Q: What surface does this nanobody cover? Its target is a glyoxalase/bleomycin resistance-like N-terminal domain-containing protein from Actinomycetes.

Target sequence: MTTIDHVTLEVADPAAAAGFYASLGLEERVRVRSGAPATGFSGFTLSLVASQPSTVDALVAAAVEAGATVLKPASKSLWGYGGVVTAPDGTIVTFASSSKKDTGPATRQVDDVVLQLGVDDVAASRQFYADHGFTVAKSFGRKYVEFDTGAVTLTLNRRKSLAKVAGVDPDGSDAHGVVIGGADGAFTDPDGFRWES

Starting nanobody: EVQLVESGGGVVQPGRSLRLSCAASGFTFSEYVMHWVRQAPGKGLEWIGWIDPGSTTKYNPSLKSLVTISRDDSTNTLYLQMNSLRAEDTAIYYCARSEPILFLPEIDYWGKGTLVTVSS

Backbone model:
Amino acid sequence: MTTIDHVTLEVADPAAAAGFYASLGLEERVRVRSGAPATGFSGFTLSLVASQPSTVDALVAAAVEAGATVLKPASKSLWGYGGVVTAPDGTIVTFASSSKKDTGPATRQVDDVVLQLGVDDVAASRQFYADHGFTVAKSFGRKYVEFDTGAVTLTLNRRKSLAKVAGVDPDGSDAHGVVIGGADGAFTDPDGFRWES
Amino acid sequence: EVQLVESGGGVVQPGRSLRLSCAASGFTFSEYVMHWVRQAPGKGLEWIGWIDPGSTTKYNPSLKSLVTISRDDSTNTLYLQMNSLRAEDTAIYYCARSEPILFLPEIDYWGKGTLVTVSS
């Protein structure tokens, strides 16, 4: 069973970026190194799951205090609560709760970190990752795949759908600015997402 | 053309059960998250729940004990079972669709609705 321990972001200012993710408690799962950031939409988002709306608000506030820019203010939907920011390094970060109501005091606890990849062909990419030893947890035709990958959850989404949810134009360079830390060797997926052991 | 057509509404007495159906066409039903939403007279929209293509459900906590959502992907049909109906369950009931994106999904198509009236 292949797992993801962390992702490494390639950023212009690694010290500033490391400080940002540490302020959100993500230093173990989100690492940084020097590199050129993506131009336009990088083709992925980092999504942080919280248990309730006030925790989403606390996380968004912490992100803004640490230098993020709000793309979508945190707000209620019919079935949940969430918002979207851009980190100082350019990474799109979403915050969401499937609950619309608080059940306790606000915290800053992140229940799950999800790496959402925007791919051209979800079914083809599903097969690629399955052939590389990834275990499919959910698969919804040509729209969505989720893998059982441990500390960081991997999902495959259509690129245009992912960009729409994030509130950004889907256009961008093929340089994604992320490298994914897996268990088995280095490889590159069909959309150019790079993996390292 | 995407179409969502609800049926099964009508007048029903308090304490009875009712099953609503939503016939879907114009898209690959088995790839989408489906929702039930209702609107009582003079009130805002109230989300009832969703069901994903794998038949995992999530419900509005205030309605969880009263409703069951199911789907039949072979007939492209979404169902809402409602039990122990009360006068406050009088509403227009809508079928709706969203992408199966983990975060911040938006409803992109709505049905026309079916009226359920709960009265003696």

A: It lies across strands carrying the target's Val49, Ala96, Val114 and Tyr144, and reaches loops bearing Leu78, Trp79 and Phe140. Numbering runs sequentially along each chain, without an antibody scheme. All the structures and binding outcomes here are predicted, not measured.

Q: What does Pro105His do in the nanobody's CDR3?

A: Pro105 rests against the target's Trp79. Predicted affinity is essentially unchanged, so the starting design remains the current lead. Histidine only grazes Trp79, and contacts gained and lost elsewhere may cancel out.

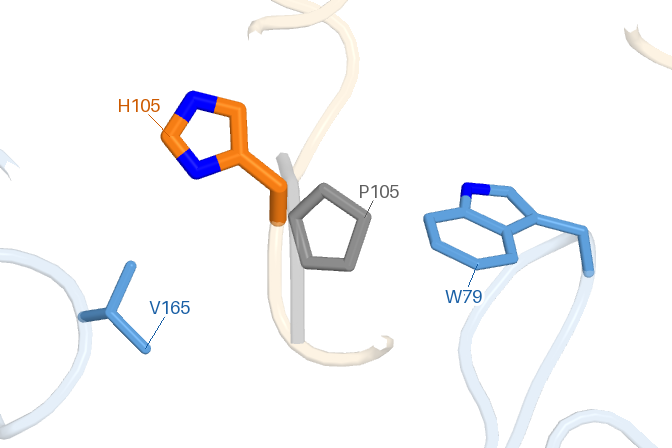
Pro105His beside target Trp79 and Val165, with the old side chain gray, the new one orange and target residues blue. The close-ups each come from a single predicted structure, whose polar contacts are dashed; the discussion ignores those that don't recur across predictions.

Q: And Leu102Tyr with Phe103Leu?

A: Leu102 touches target Val114 and Tyr144, while Phe103 spans Ser47, Val49, Ala96, Val114 and Gln116. Predicted affinity rises, making this candidate the current lead. Tyr102 meets target Val114, Glu146 and Thr155, Leu103 keeps Val49 and Ala96, and binder Asp52 gains a salt bridge to target Lys138. Tyrosine's ring and hydroxyl may suit this partly polar patch, though the two mutations share the credit.

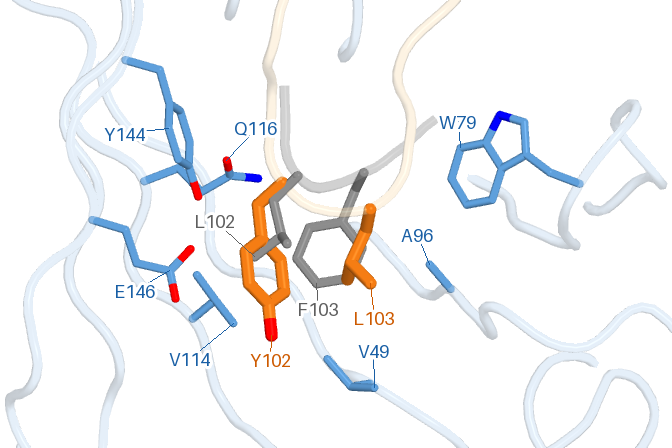
Leu102Tyr and Phe103Leu among target Val49, Ala96, Val114, Tyr144 and Glu146.

Q: What about Tyr102Pro with Leu103Phe?

A: Tyr102 lies against target Val114, Glu146 and Thr155, and Leu103 against Val49 and Ala96. The pair is expected to hurt. Phenylalanine keeps leucine's partners, but proline reaches only target Tyr144, and salt bridges to target Lys138 and Arg158 disappear. Proline probably cannot fill the space tyrosine leaves.

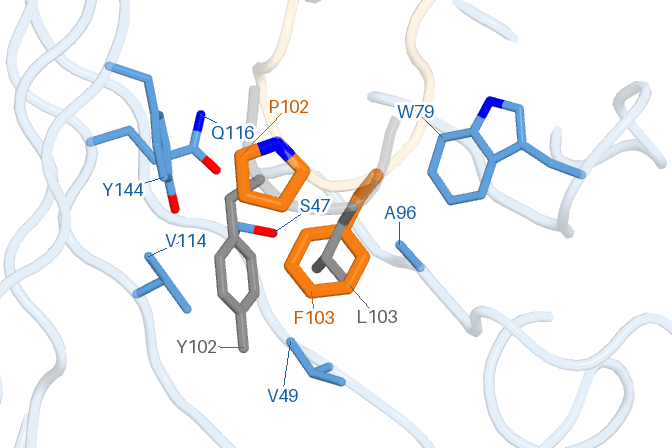
Tyr102Pro and Leu103Phe near target Val49, Ala96, Val114 and Tyr144.

Q: How do Tyr32Asn in CDR1 and Pro53Leu in CDR2 fare together?

A: Tyr32 leans on target Lys143 and hydrogen-bonds to it, while Pro53 touches target Phe140. Predicted affinity falls. Asn32 keeps the hydrogen bond without the packing, and Leu53 adds target Ser139. Losing either the aromatic surface or proline's rigidity could be responsible.

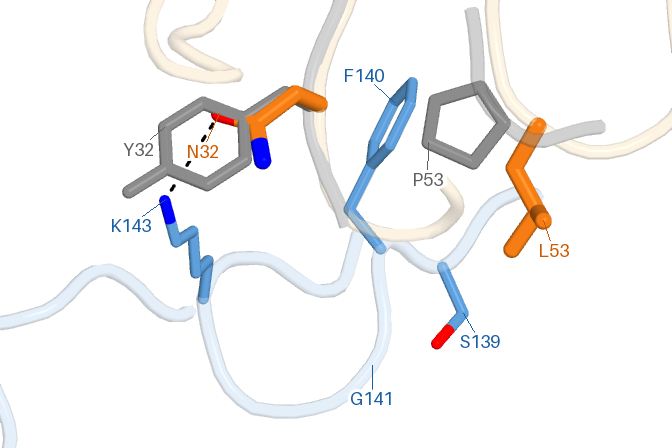
Tyr32Asn and Pro53Leu with target Ser139, Phe140 and Lys143.

Q: What happens with Asp52Ile and Pro100Gly?

A: Asp52, in CDR2, pairs with target Lys138 and touches Phe140. Pro100, in CDR3, sits against target Phe140, Lys143 and Tyr144. Here predicted affinity falls sharply. Ile52 keeps Phe140 but cannot form the salt bridge, and Gly100 merely brushes that ring. Lost charge, lost packing and a looser loop may all contribute.

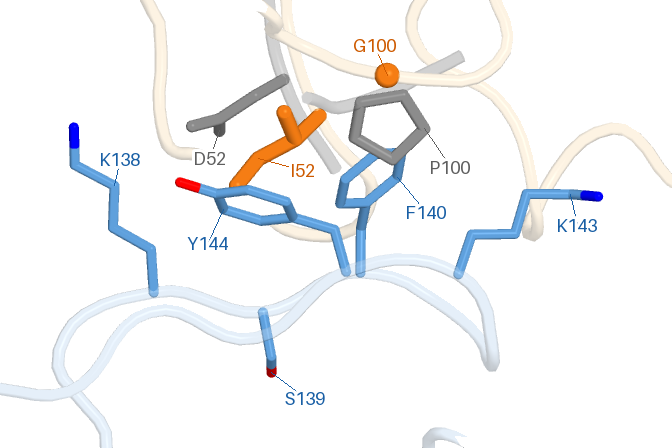
Asp52Ile and Pro100Gly beside target Lys138, Phe140, Lys143 and Tyr144.

Q: And Asp52Asn with Leu103Ile?

A: Asp52 contacts target Lys138 and Phe140, and Leu103 contacts Val49 and Ala96. These mutations are expected to hurt. Ile103 adds target Ser97 and Ser98, but neutral Asn52 loses the salt bridge, which may outweigh that extra contact.

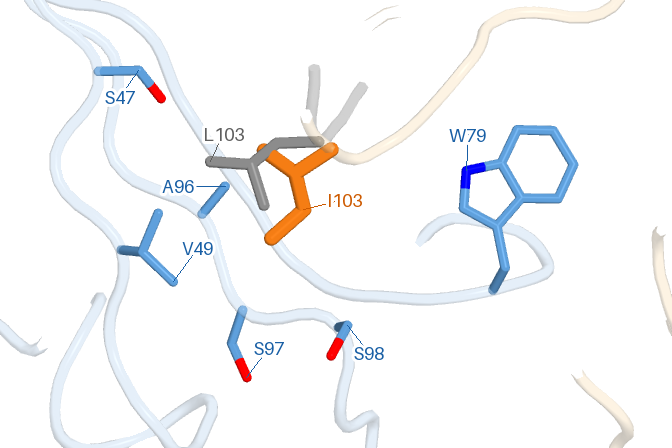
Leu103Ile among target Val49, Ala96, Ser97 and Ser98.

Q: What comes of Gly54Asp in CDR2 with Glu106Pro in CDR3?

A: Gly54 only skims target Phe140, as Glu106 does Lys72 and Lys164. The combination is expected to help, and it becomes the current lead. Asp54 now rests on target Phe140 and Pro106 on Val165. Closer contact at either site, or a stiffer CDR3, could explain the gain.

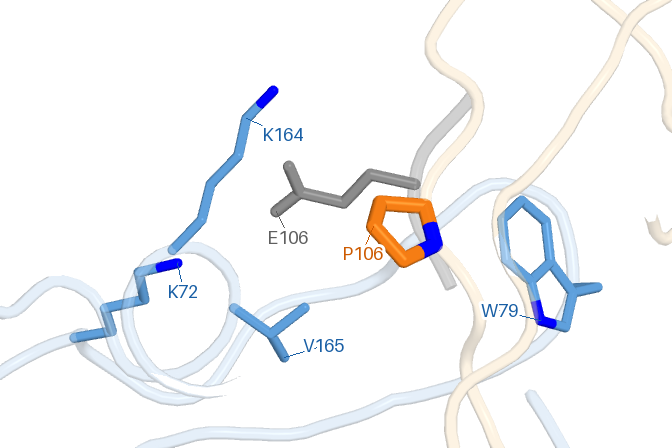
Glu106Pro near target Lys72, Lys164 and Val165.

Q: How about Glu31Arg with Leu104Val?

A: Glu31, in CDR1, touches target Gly141 and Lys143 and holds Arg142 through a salt bridge and a hydrogen bond to its backbone. Leu104, in CDR3, meets target Gly80 and Ala96. Predicted affinity falls steeply, and the nanobody cannot be placed reliably enough to read new contacts. This positively charged patch might repel arginine, but the shorter valine may also matter.

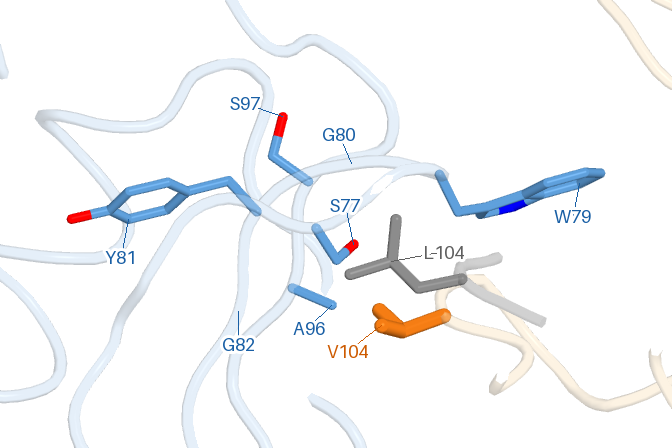
Leu104Val with target Trp79, Gly80 and Ala96.

Q: What if Tyr102Leu and Pro106Glu restore those starting residues?

A: In the current lead, Tyr102 hydrogen-bonds to target Asp112 and touches Val114, Glu146 and Thr155, while Pro106 meets Val165. Reverting them is expected to hurt. Leu102 contacts target Val114 and Tyr144, and Glu106 forms a salt bridge with Lys72, but binder Asp52 loses its own. The new charge pairing apparently does not make up for the losses.

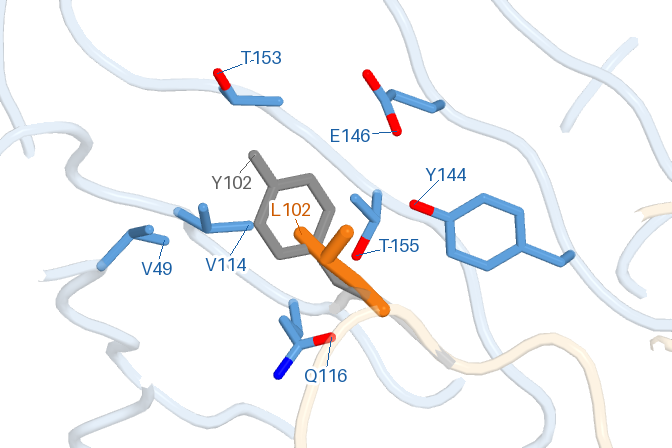
Tyr102Leu beside target Val114, Tyr144, Glu146 and Thr155.

Q: What do Trp50Tyr and Glu99Ser do?

A: Trp50, in CDR2, lies against target Trp79. Glu99, in CDR3, touches target Lys143, forms a salt bridge with Arg158 and hydrogen-bonds to Ser161. There is a large fall in predicted affinity, with no dependable model of the complex. A smaller ring and a short, uncharged serine plausibly weaken both sites, though their effects cannot be separated.

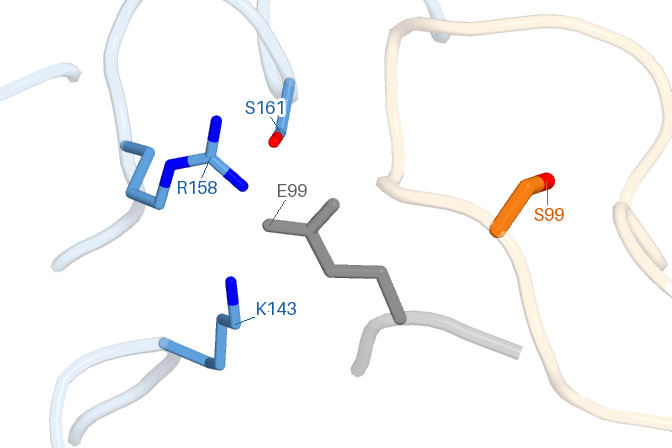
Glu99Ser laid onto the earlier design's pose, near target Lys143, Arg158 and Ser161.

Q: How does Pro105His fare on the current lead?

A: Pro105 still rests on target Trp79. This time predicted affinity rises, and the candidate becomes the current lead. His105 sits against Trp79, as does binder Lys58, while binder Thr56 gains a hydrogen bond to target Lys138 and binder Glu31 reaches target Phe140. The intervening mutations may position histidine better against the indole ring, so a mutation's value can depend on its surroundings.

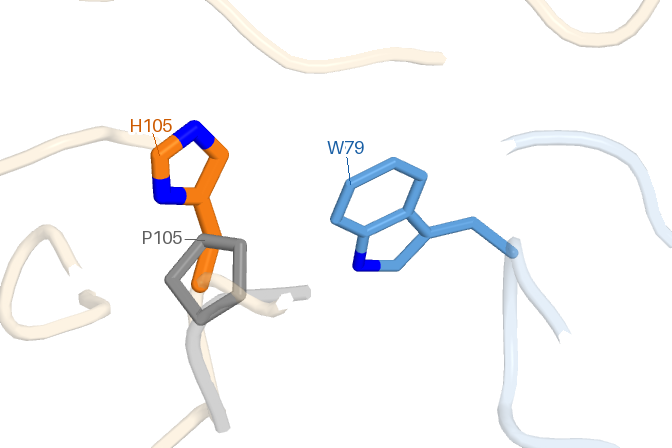
Pro105His next to target Trp79.

Q: And Tyr102Leu by itself?

A: Tyr102 now covers target Val49, Val114, Glu146 and Thr155. The mutation is expected to hurt badly. Leucine reaches only target Val114 and Gln116, and binder Asp52 again loses its salt bridge. This isolates the importance of position 102, where tyrosine's length and polar tip probably bridge the nonpolar and polar parts of the sheet.

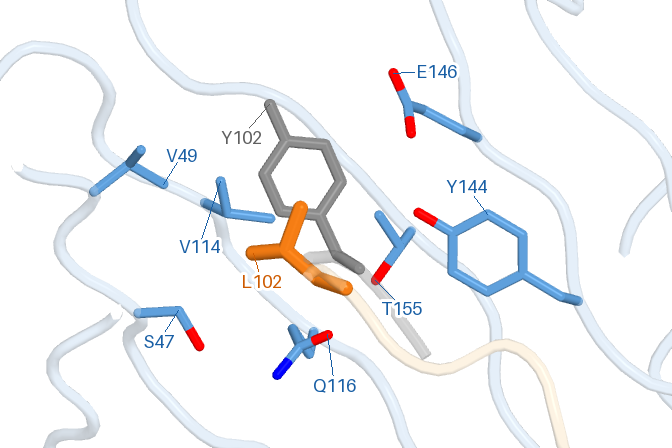
Tyr102Leu among target Val49, Val114, Gln116, Glu146 and Thr155.

Q: What is the effect of Asp54Trp?

A: Asp54 touches target Phe140. With tryptophan, predicted affinity falls, even though it adds target Ala137 and Lys138 and a hydrogen bond to the Ser139 backbone. Binder Pro100 loses its backbone hydrogen bond to target Asn157, hinting that bulk here disturbs the fit elsewhere.

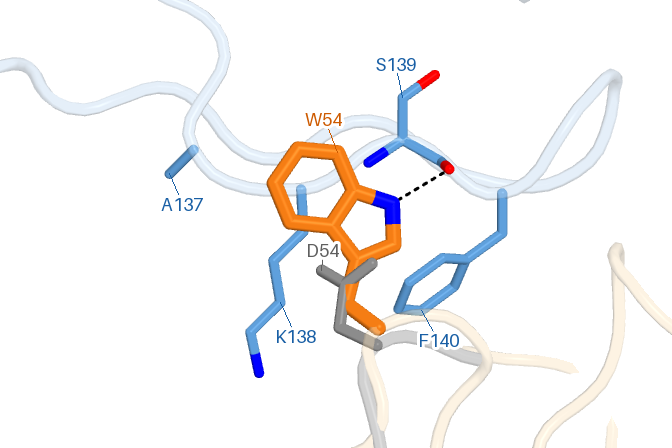
Asp54Trp beside target Ala137, Lys138, Ser139 and Phe140.

Q: What about Asp52Asn with His105Ile?

A: Asp52 engages target Lys138 and Phe140, and His105 meets Trp79. Predicted affinity falls a long way. Both replacements keep their aromatic neighbors, but target Lys138 loses its salt bridge and its hydrogen bond with binder Thr56. That again suggests the charge at 52 matters, although isoleucine may share the blame.

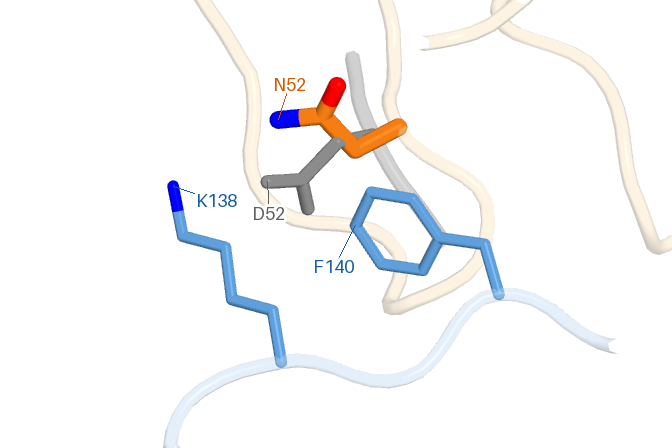
Asp52Asn with target Lys138 and Phe140.

Q: How does Pro53Trp turn out?

A: Pro53 sits against target Phe140. Replacing it is expected to hurt greatly. Tryptophan adds target Lys138 and Ser139, hydrogen-bonding to the serine's backbone, yet binder Thr56 loses its bond to Lys138. A compact, rigid proline may preserve CDR2's shape better than either leucine or tryptophan.

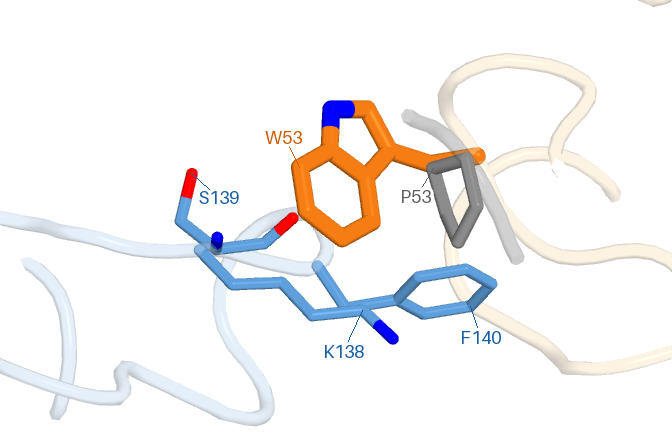
Pro53Trp near target Lys138, Ser139 and Phe140.

Q: And Tyr102Asn with Ile107Gln, both in CDR3?

A: Tyr102 spans target Val49, Val114, Glu146 and Thr155, whereas Ile107 hardly reaches Leu78. This candidate's predicted affinity falls sharply. Asn102 touches only target Tyr144, and Gln107 skims Leu78 and Trp79. The likelier cause is position 102, where polarity without the ring seems insufficient.

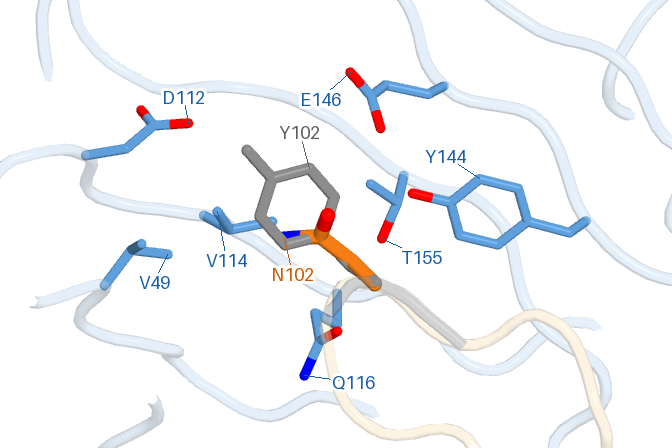
Tyr102Asn among target Val49, Val114, Tyr144, Glu146 and Thr155.

Q: What happens with Asp54Gly and Glu99Asp?

A: Asp54 rests on target Phe140, and Glu99 engages Lys143, Arg158 and Ser161. Together the mutations are expected to hurt severely. Gly54 makes only faint contact with Phe140. Asp99 keeps the hydrogen bond to target Ser161 but forms its salt bridge with Lys143 instead of Arg158. Aspartate may be too short, though the lost packing at 54 could also count.

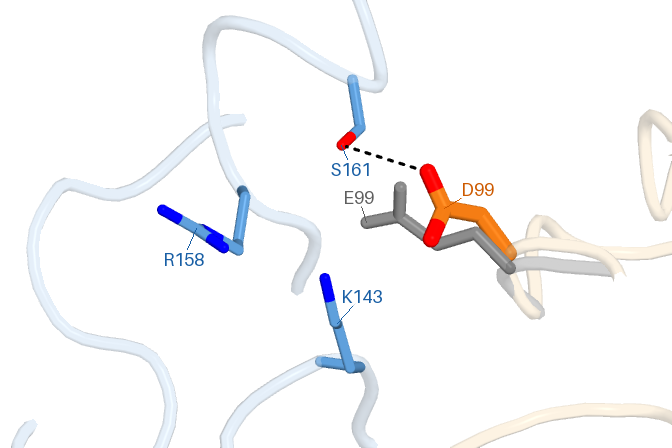
Glu99Asp beside target Lys143, Arg158 and Ser161.

Q: Which candidate is best overall?

A: The one carrying Gly54Asp, Leu102Tyr, Phe103Leu, Pro105His and Glu106Pro. Its predicted affinity is far above the starting design's, and its interface is modelled with confidence.

Final nanobody: EVQLVESGGGVVQPGRSLRLSCAASGFTFSEYVMHWVRQAPGKGLEWIGWIDPDSTTKYNPSLKSLVTISRDDSTNTLYLQMNSLRAEDTAIYYCARSEPIYLLHPIDYWGKGTLVTVSS

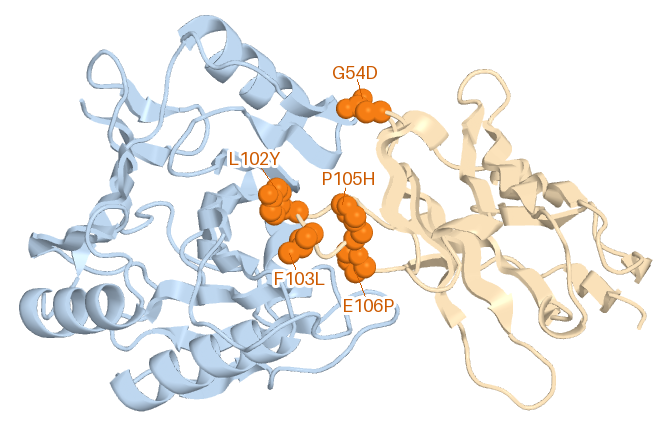
The whole final complex, with the target pale blue, the binder pale orange and side chains that differ from the start as orange spheres.

Q: So what does this target want from a binder?

A: In CDR3, the predictions favor a long aromatic side chain with a polar tip at 102, where tyrosine covers target Val49, Val114, Glu146 and Thr155. They also favor His105 against target Trp79, though only alongside the other retained mutations. Binder Trp47, Trp50 and Trp110 add aromatic surface around target Leu78 and Trp79.

Around target Phe140, they favor compact binder residues, namely Pro53, Asp54 and probably Pro100. Acidic side chains at binder positions 31, 52 and 99 appear to suit target Arg142, Lys138 and Arg158 respectively, although that evidence, like the support for binder Leu103 and Pro106, comes from paired mutations.

The predictions argue against shrinking residue 102, removing those negative charges, or placing tryptophan at 53 or 54, where added local contacts come with lower predicted affinity.